The binder studied here, a nanobody, covers two stretches of a DUF1311 domain-containing protein from Novosphingopyxis. One is a short loop with its flanking helices near the start of the chain, and the other is a helical patch bearing glutamates and aromatic rings. All structures and effects on binding come from computer prediction, so they are presumably sensible guesses, but none has been measured.

Target sequence: MFFAIAMLLSAQDPVITTNQAYNDCLMKLTVSSLDEKKSEKEFVAAANDVCASQRDAYRAAVVKSEREFGSSQADAASYADEEIANILAMMKNNYANYSESNTRPVLR

Starting nanobody: EVQLVESGGGLVQAGESLRLSCAASGSIDDAYIAGWYRQPPGKQREGVAAIKPGGRIKYAESVKGRFAISKANAKNTVYLQMNSLRPEDTAVYYCKVTIGFFAYWGQGTQVTVSS

Predicted starting complex, target first:
């Protein structure tokens, strides 16, 4: 039973949980977009729309984490945006590879 | 469940050094984040140094160049080397380690820097 940790606020780490939710959303979208034969540009557009709430939650968690170390709001936001851009670039590259090879990722 | 125990705190004079240790009761090989936080008297807990996912090291601006964080997986231990200590570094220092989805915290060790 993991909720009963001696520290009162010992809970799941929001950076980890929101990252997982955003990646899960993008992976599900990858499969459906490949099945629908979306172009890479259509996939990226869909990612920015369909997974926007998960992206925004991840962004907020990263910003909060950076601000705990005294980063300005602007620096924290810039770092979070860079992290998101890296995730999208990886998903875009994976999408191109799956499309070219006519393969699919295994979900989970 | 992982338990964390901090040690190495104490009373020192400004300009001196201390090394804090955070011994974990289990493996920290899979820790996503390992870090040190501090709570100065009458203030909120603040981040000091962390090893973040991908090995990125983040320091609070006030400690850059003076403090160094490291992790020794073989010893299940996280370290904080604190050089050129200042009175404003006075605080209770806490170790935090994130494994899987859960963050674990130690009970804290007092660091007091005089004059």
């Amino acid at each position: 039973m993991f909720f009963a940790i001696a520290m009162l606020l010992s809970a799941q780490d929001p950076v980890i949980t929101t990252n997982q939710a955003y990646n899960d959303c993008l992976m599900k979208l990858t499969v459906s977009s490949l099945d629908e034969k979306k172009s890479e540009k259509e996939f990226v557009a869909a990612a920015n729309d369909v997974c926007a709430s998960q992206r925004d939650a991840y962004r907020a968690a990263v910003v909060k984490s950076e601000r705990e170390f005294g980063s300005s709001q602007a620096d924290a936001a810039s770092y979070a945006d860079e992290e998101i851009a890296n995730i999208l670039a990886m998903m875009k590259n994976n999408y191109a590879n799956y499309s070219e090879s006519n393969t699919r990722p295994v979900l989970r | 469940e992982v338990q964390l125990v901090e040690s190495g705190g104490g009373l020192v004079q400004a300009g001196e050094s201390l090394r804090l240790s955070c011994a974990a009761s289990g493996s920290i090989d899979d820790a996503y984040i390992a870090g040190w936080y501090r709570q100065p008297p009458g203030k909120q807990r603040e981040g000091v140094a962390a090893i973040k996912p991908g090995g990125r090291i983040k320091y609070a601006e006030s400690v850059k160049g003076r403090f160094a964080i490291s992790k020794a997986n073989a010893k299940n231990t996280v370290y904080l080397q604190m050089n050129s200590l200042r009175p404003e570094d006075t605080a209770v220092y806490y170790c935090k380690v994130t494994i899987g989805f859960f963050a674990y915290w130690g009970q804290g060790t007092q660091v007091t820097v005089s004059s």

Residues are numbered sequentially along each chain, without an antibody numbering scheme. At the outset, the nanobody's CDR3 lies along target residues A11 to I16, while CDR2 and the nearby framework meet target S65 to Y79. Each round edits the nanobody and compares the result with the incumbent, the best design so far.

What happens when the starting design takes A50G+K96G? The predicted effect is strongly negative, and the edits are dropped. A50 in CDR2 rests against target F69, and K96 in CDR3 grazes target D13, but the variant cannot be placed with confidence. Glycine removes both side chains and loosens the backbone, either of which could matter.

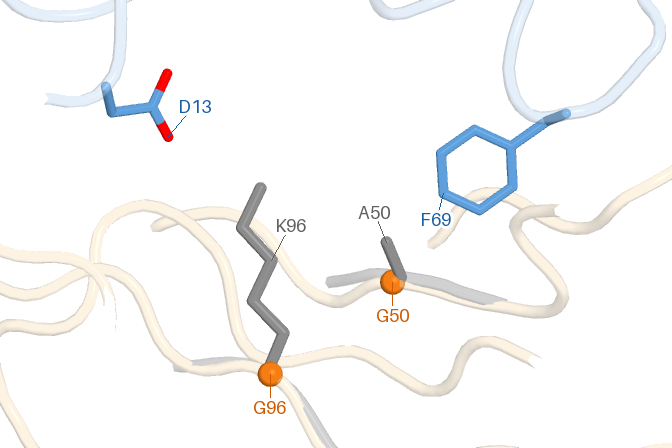
A50G+K96G laid onto the earlier pose near target D13 and F69, with old side chains gray, new ones orange and target residues blue. Throughout, dashed lines are the polar contacts of just the one model drawn; the text counts only contacts that most of the models share.

How does F101Y+A103N, both in CDR3, fare? Its predicted effect is neutral, so the start remains the incumbent. Y101 keeps the backbone hydrogen bond to target D13 and adds a bond to Q20. N103 bonds to target A11 and D13, but binder T98 loses its own bond to D13, so the gains may partly be a trade.

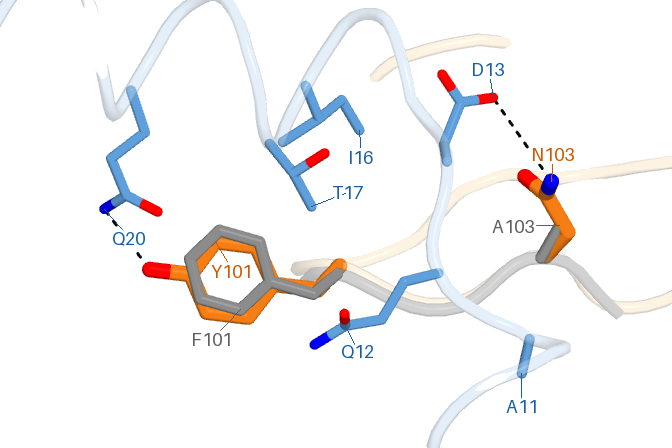
F101Y+A103N with target A11, D13, I16 and Q20.

What about I33T+F101P? Again the predicted effect is neutral, and neither edit is kept. Position 33 in CDR1 gives up a faint touch on target D13. P101 loses the ring's contact with target I16 but retains the backbone bond to D13, suggesting that the ring is dispensable.

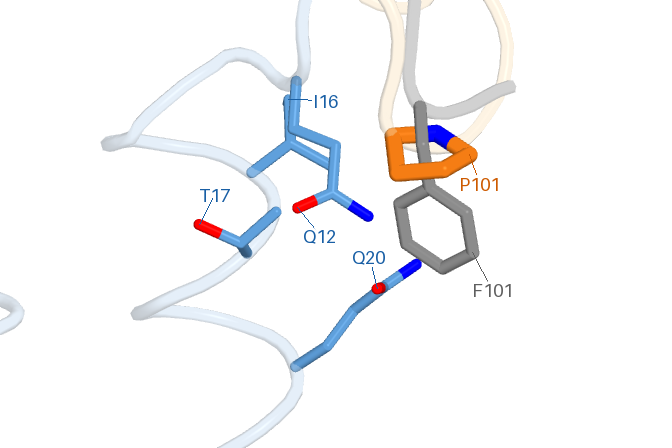
F101P with target Q12, I16, T17 and Q20.

What follows from Y32F+T98N? The pair has a negative predicted effect and is discarded. Y32 in CDR1 lies against target I16, while T98 in CDR3 touches I16 and hydrogen-bonds to D13. With no reliable pose for the variant, the missing tyrosine hydroxyl and the larger amide at 98 both remain suspects.

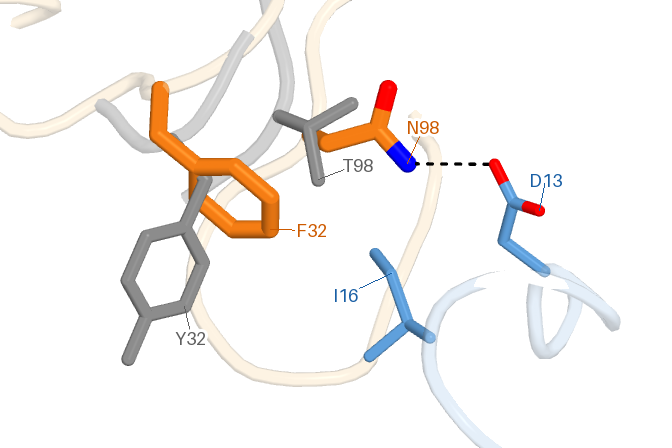
Y32F+T98N with target D13 and I16.

How does F101I+F102Y compare? The predicted effect is positive, making this the incumbent. I101 preserves the backbone bond to target D13 and settles against Q12 and T17 instead of I16. Y102 covers target A11 and Q12 just as phenylalanine does. The branched isoleucine may fit this surface better, though the edits are not tested separately.

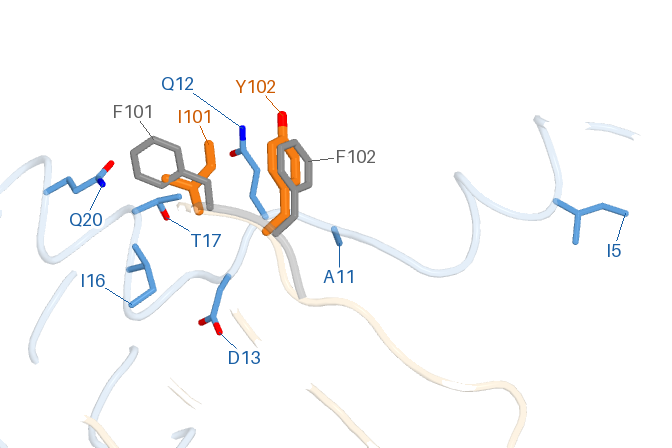
F101I+F102Y with target A11, Q12, D13, I16 and T17.

Where does K96L+Y104F lead? It gives a strongly negative predicted effect and is set aside. In the incumbent, K96 forms a salt bridge with target D13, and Y104 in CDR3 leans on target S10. The variant has no dependable pose. Both leucine here and glycine earlier remove the charge at 96, which may matter, although each comes with another edit.

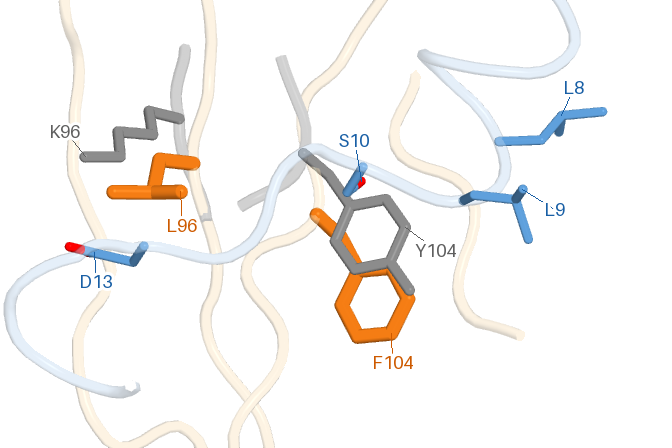
K96L+Y104F with target L9, S10 and D13.

What does A50I+Y102E do? The predicted effect is sharply negative, and the incumbent stands. Contacts from A50 to target F69 and from Y102 to target A11 and Q12 give way to an uncertain placement. Isoleucine may crowd F69, and glutamate replaces a broad ring with a negative charge near acidic D13.

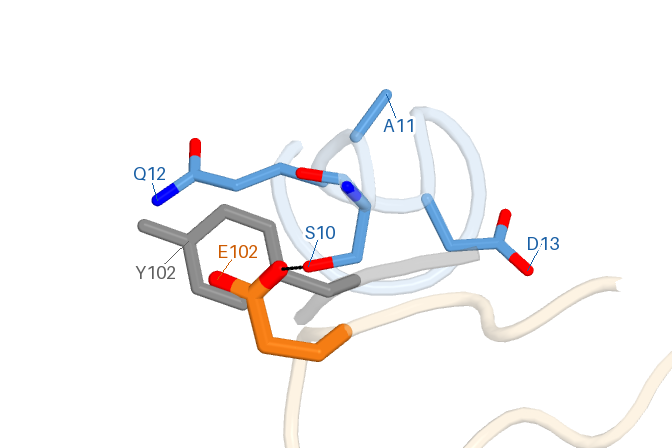
Y102E with target S10, A11, Q12 and D13.

How does the design respond to I33A+T98P? With a negative predicted effect, this pair is not retained. A33 makes no lasting contact, and P98, having no hydroxyl, loses the bond to target D13 and only brushes I16. The pose shifts: binder Y32 gains target N19, but the links from K52 to target S65 and from K58 to target E66 break. The hydroxyl at 98 may help hold the nanobody in register.

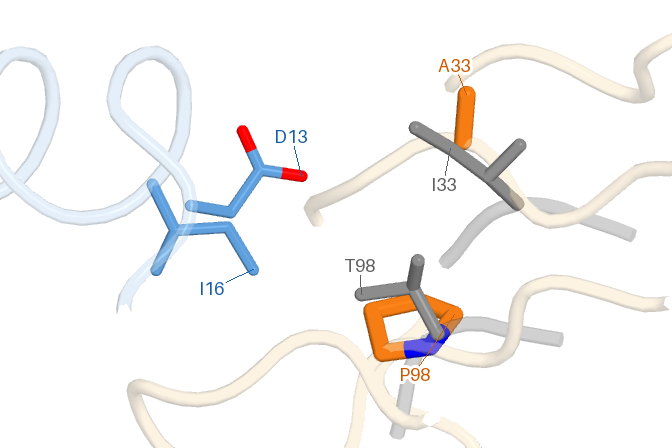
I33A+T98P with target D13 and I16.

What comes of Y32Q+T98S? Here the predicted effect is positive, and both edits join the incumbent. Q32 still lies against target I16, and S98 still touches and hydrogen-bonds to target D13. These unchanged contacts do not explain the gain, but they show that smaller side chains can do both jobs.

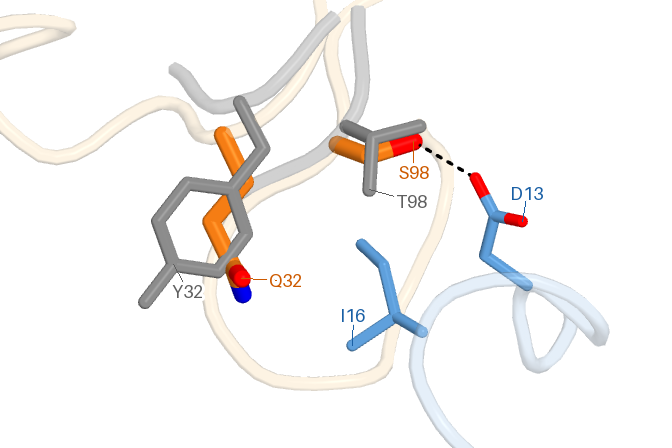
Y32Q+T98S with target D13 and I16.

What is the result of I33K+I101N? A strongly negative predicted effect rules the pair out. Position 33, by now against target I16, exchanges that contact for a salt bridge to D13. N101 gains a bond to target Q20 but leaves Q12, and binder R56 loses target Y79. The new polar bonds may not repay the lost packing and the cost of shedding water.

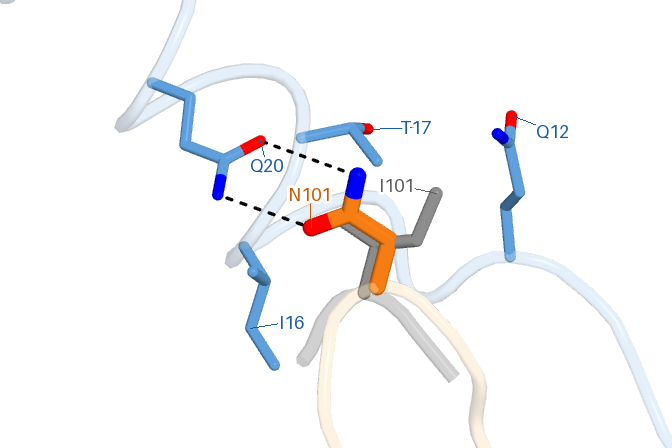
I101N with target Q12, I16, T17 and Q20.

How does K58R+S98E turn out? Its predicted effect is strongly negative, so nothing carries forward. K58 in CDR2 pairs with target E66, rests on F69 and bonds to S71, while S98 bonds to target D13. No trustworthy pose emerges for the variant. A glutamate at 98 would plausibly repel D13.

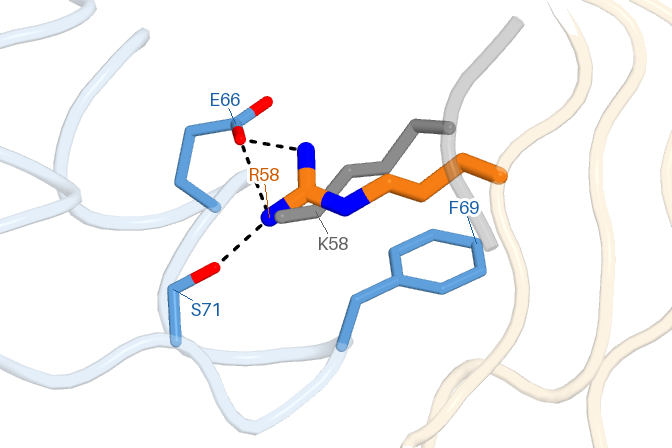
K58R with target E66, F69 and S71.

And what of K58R+Y59S? The predicted effect is negative, and this pair is also left behind. R58 keeps the salt bridge to target E66 but loses F69 and S71, while position 59 skims F69 before and after. Binder R56 gains a salt bridge to target E83. Charge pairing, it seems, does not make up for the lost contacts.

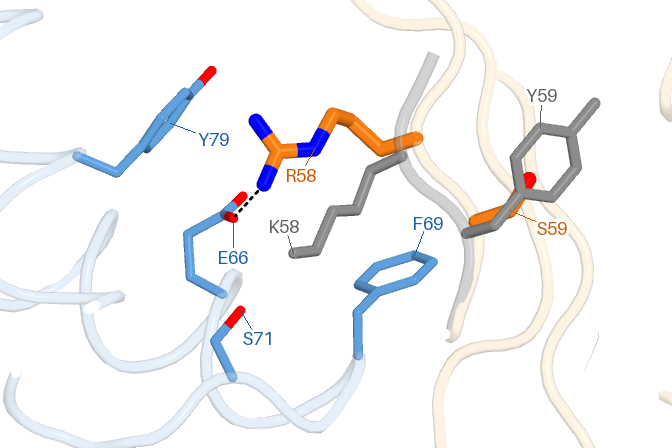
K58R+Y59S with target E66, F69, S71 and Y79.

What changes with G100R+A103L in CDR3? The predicted effect comes out negative, leaving the incumbent in place. R100 only grazes target I16, as glycine does. L103 keeps the backbone bond to target A11 and adds packing against A11 and D13, but binder K96 loses its salt bridge to D13 and Y102 leaves target Q12. The added bulk may disturb neighboring contacts.

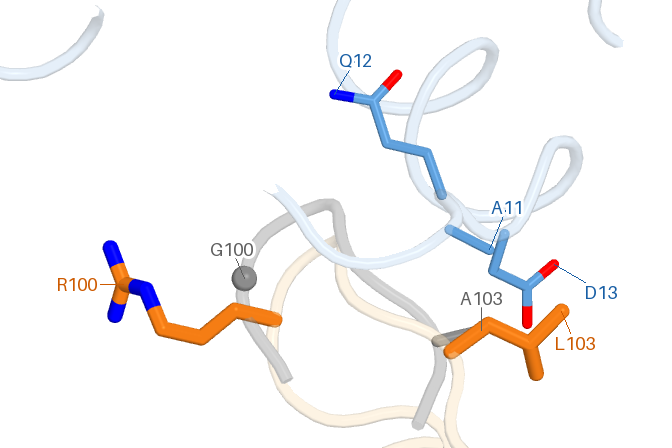
G100R+A103L with target A11, Q12 and D13.

What does I33F+K58V bring? The predicted effect is strongly positive, and the variant becomes the incumbent. Position 33 switches from target I16 to F69. V58 stays against F69 while giving up lysine's links to target E66 and S71. Framework Y37 gains a hydrogen bond to target E68, and K52 gains one to the backbone of target S65. Together the edits appear to build a better hydrophobic seat for F69.

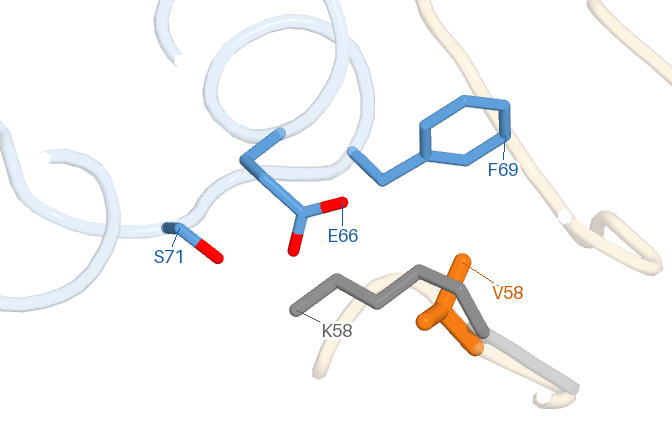
K58V with target E66, F69 and S71.

How does R56W+V58A, both in CDR2, measure up? It has a negative predicted effect and is not adopted. R56 forms a salt bridge with target E66 and both bonds to and lies against Y79, whereas W56 holds no stable contact. A58 no longer reaches target F69. Binder K52 picks up Y79, but F33 loses F69 and Y37 loses E68, suggesting that these contacts support one another.

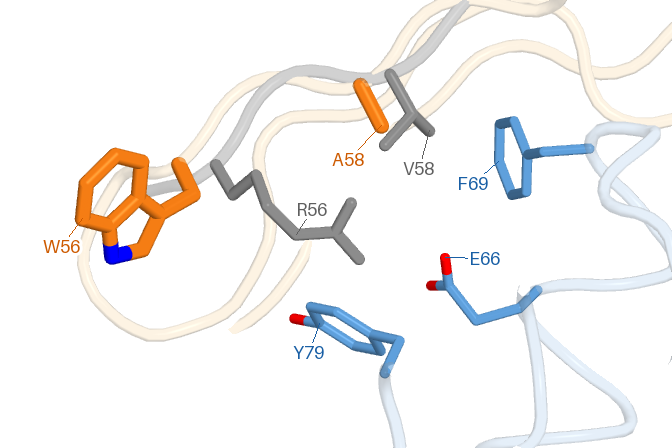
R56W+V58A with target E66, F69 and Y79.

What is the outcome of F33V+Y59I? Negative is the predicted effect, and the incumbent is unchanged. V33 leaves target F69 and merely brushes D13, I59 loses tyrosine's faint contact with F69, and binder K52 loses its bond to the backbone of S65. Valine is probably too short to stand in for the ring.

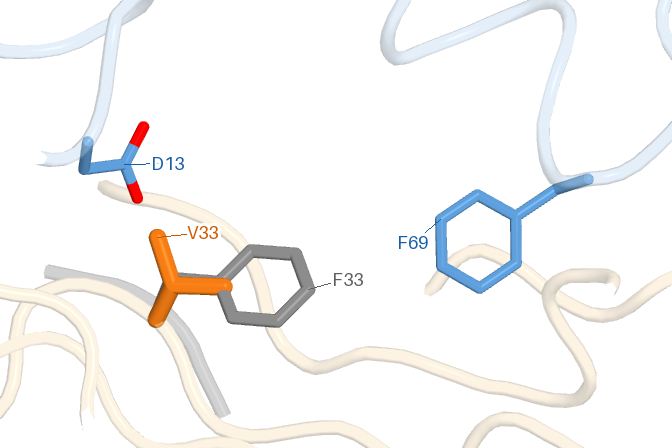
F33V with target D13 and F69.

The best design overall is the one that emerges from I33F+K58V. It carries Y32Q+I33F+K58V+T98S+F101I+F102Y, and relative to the start the predicted effect is strongly positive, with a confidently modelled interface.

Final nanobody: EVQLVESGGGLVQAGESLRLSCAASGSIDDAQFAGWYRQPPGKQREGVAAIKPGGRIVYAESVKGRFAISKANAKNTVYLQMNSLRPEDTAVYYCKVSIGIYAYWGQGTQVTVSS

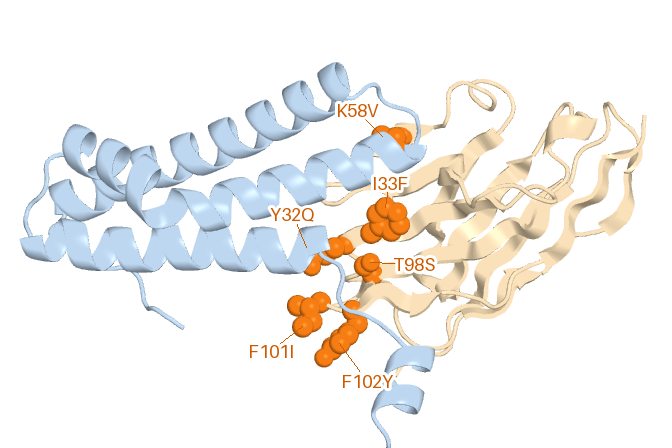
The whole final complex, with the target pale blue, the binder pale orange and side chains that differ from the start as orange spheres.

Because the edits come in pairs, preferences at single positions are inferences. Around target F69, the predictions favor a hydrophobic seat: an aromatic ring at binder position 33, alanine at 50, valine at 58 and the framework's Y37. At its rim, they favor positive side chains at 52 and 56 for target E66, with K52 also bonding to S65 and R56 to Y79. Binder Y37 and the backbone of G47 hold target E68.

At the target's loop, the predictions favor a small hydroxyl side chain at binder position 98 for D13, with backbone bonds from 101 to D13 and from 103 to A11. Isoleucine at 101 suits target Q12 and T17, tyrosine at 102 covers S10 and Q12, and glutamine at 32 suffices against I16. They argue against removing K96, placing acidic side chains near D13, adding bulk at 100 and 103, and trading close packing for extra salt bridges.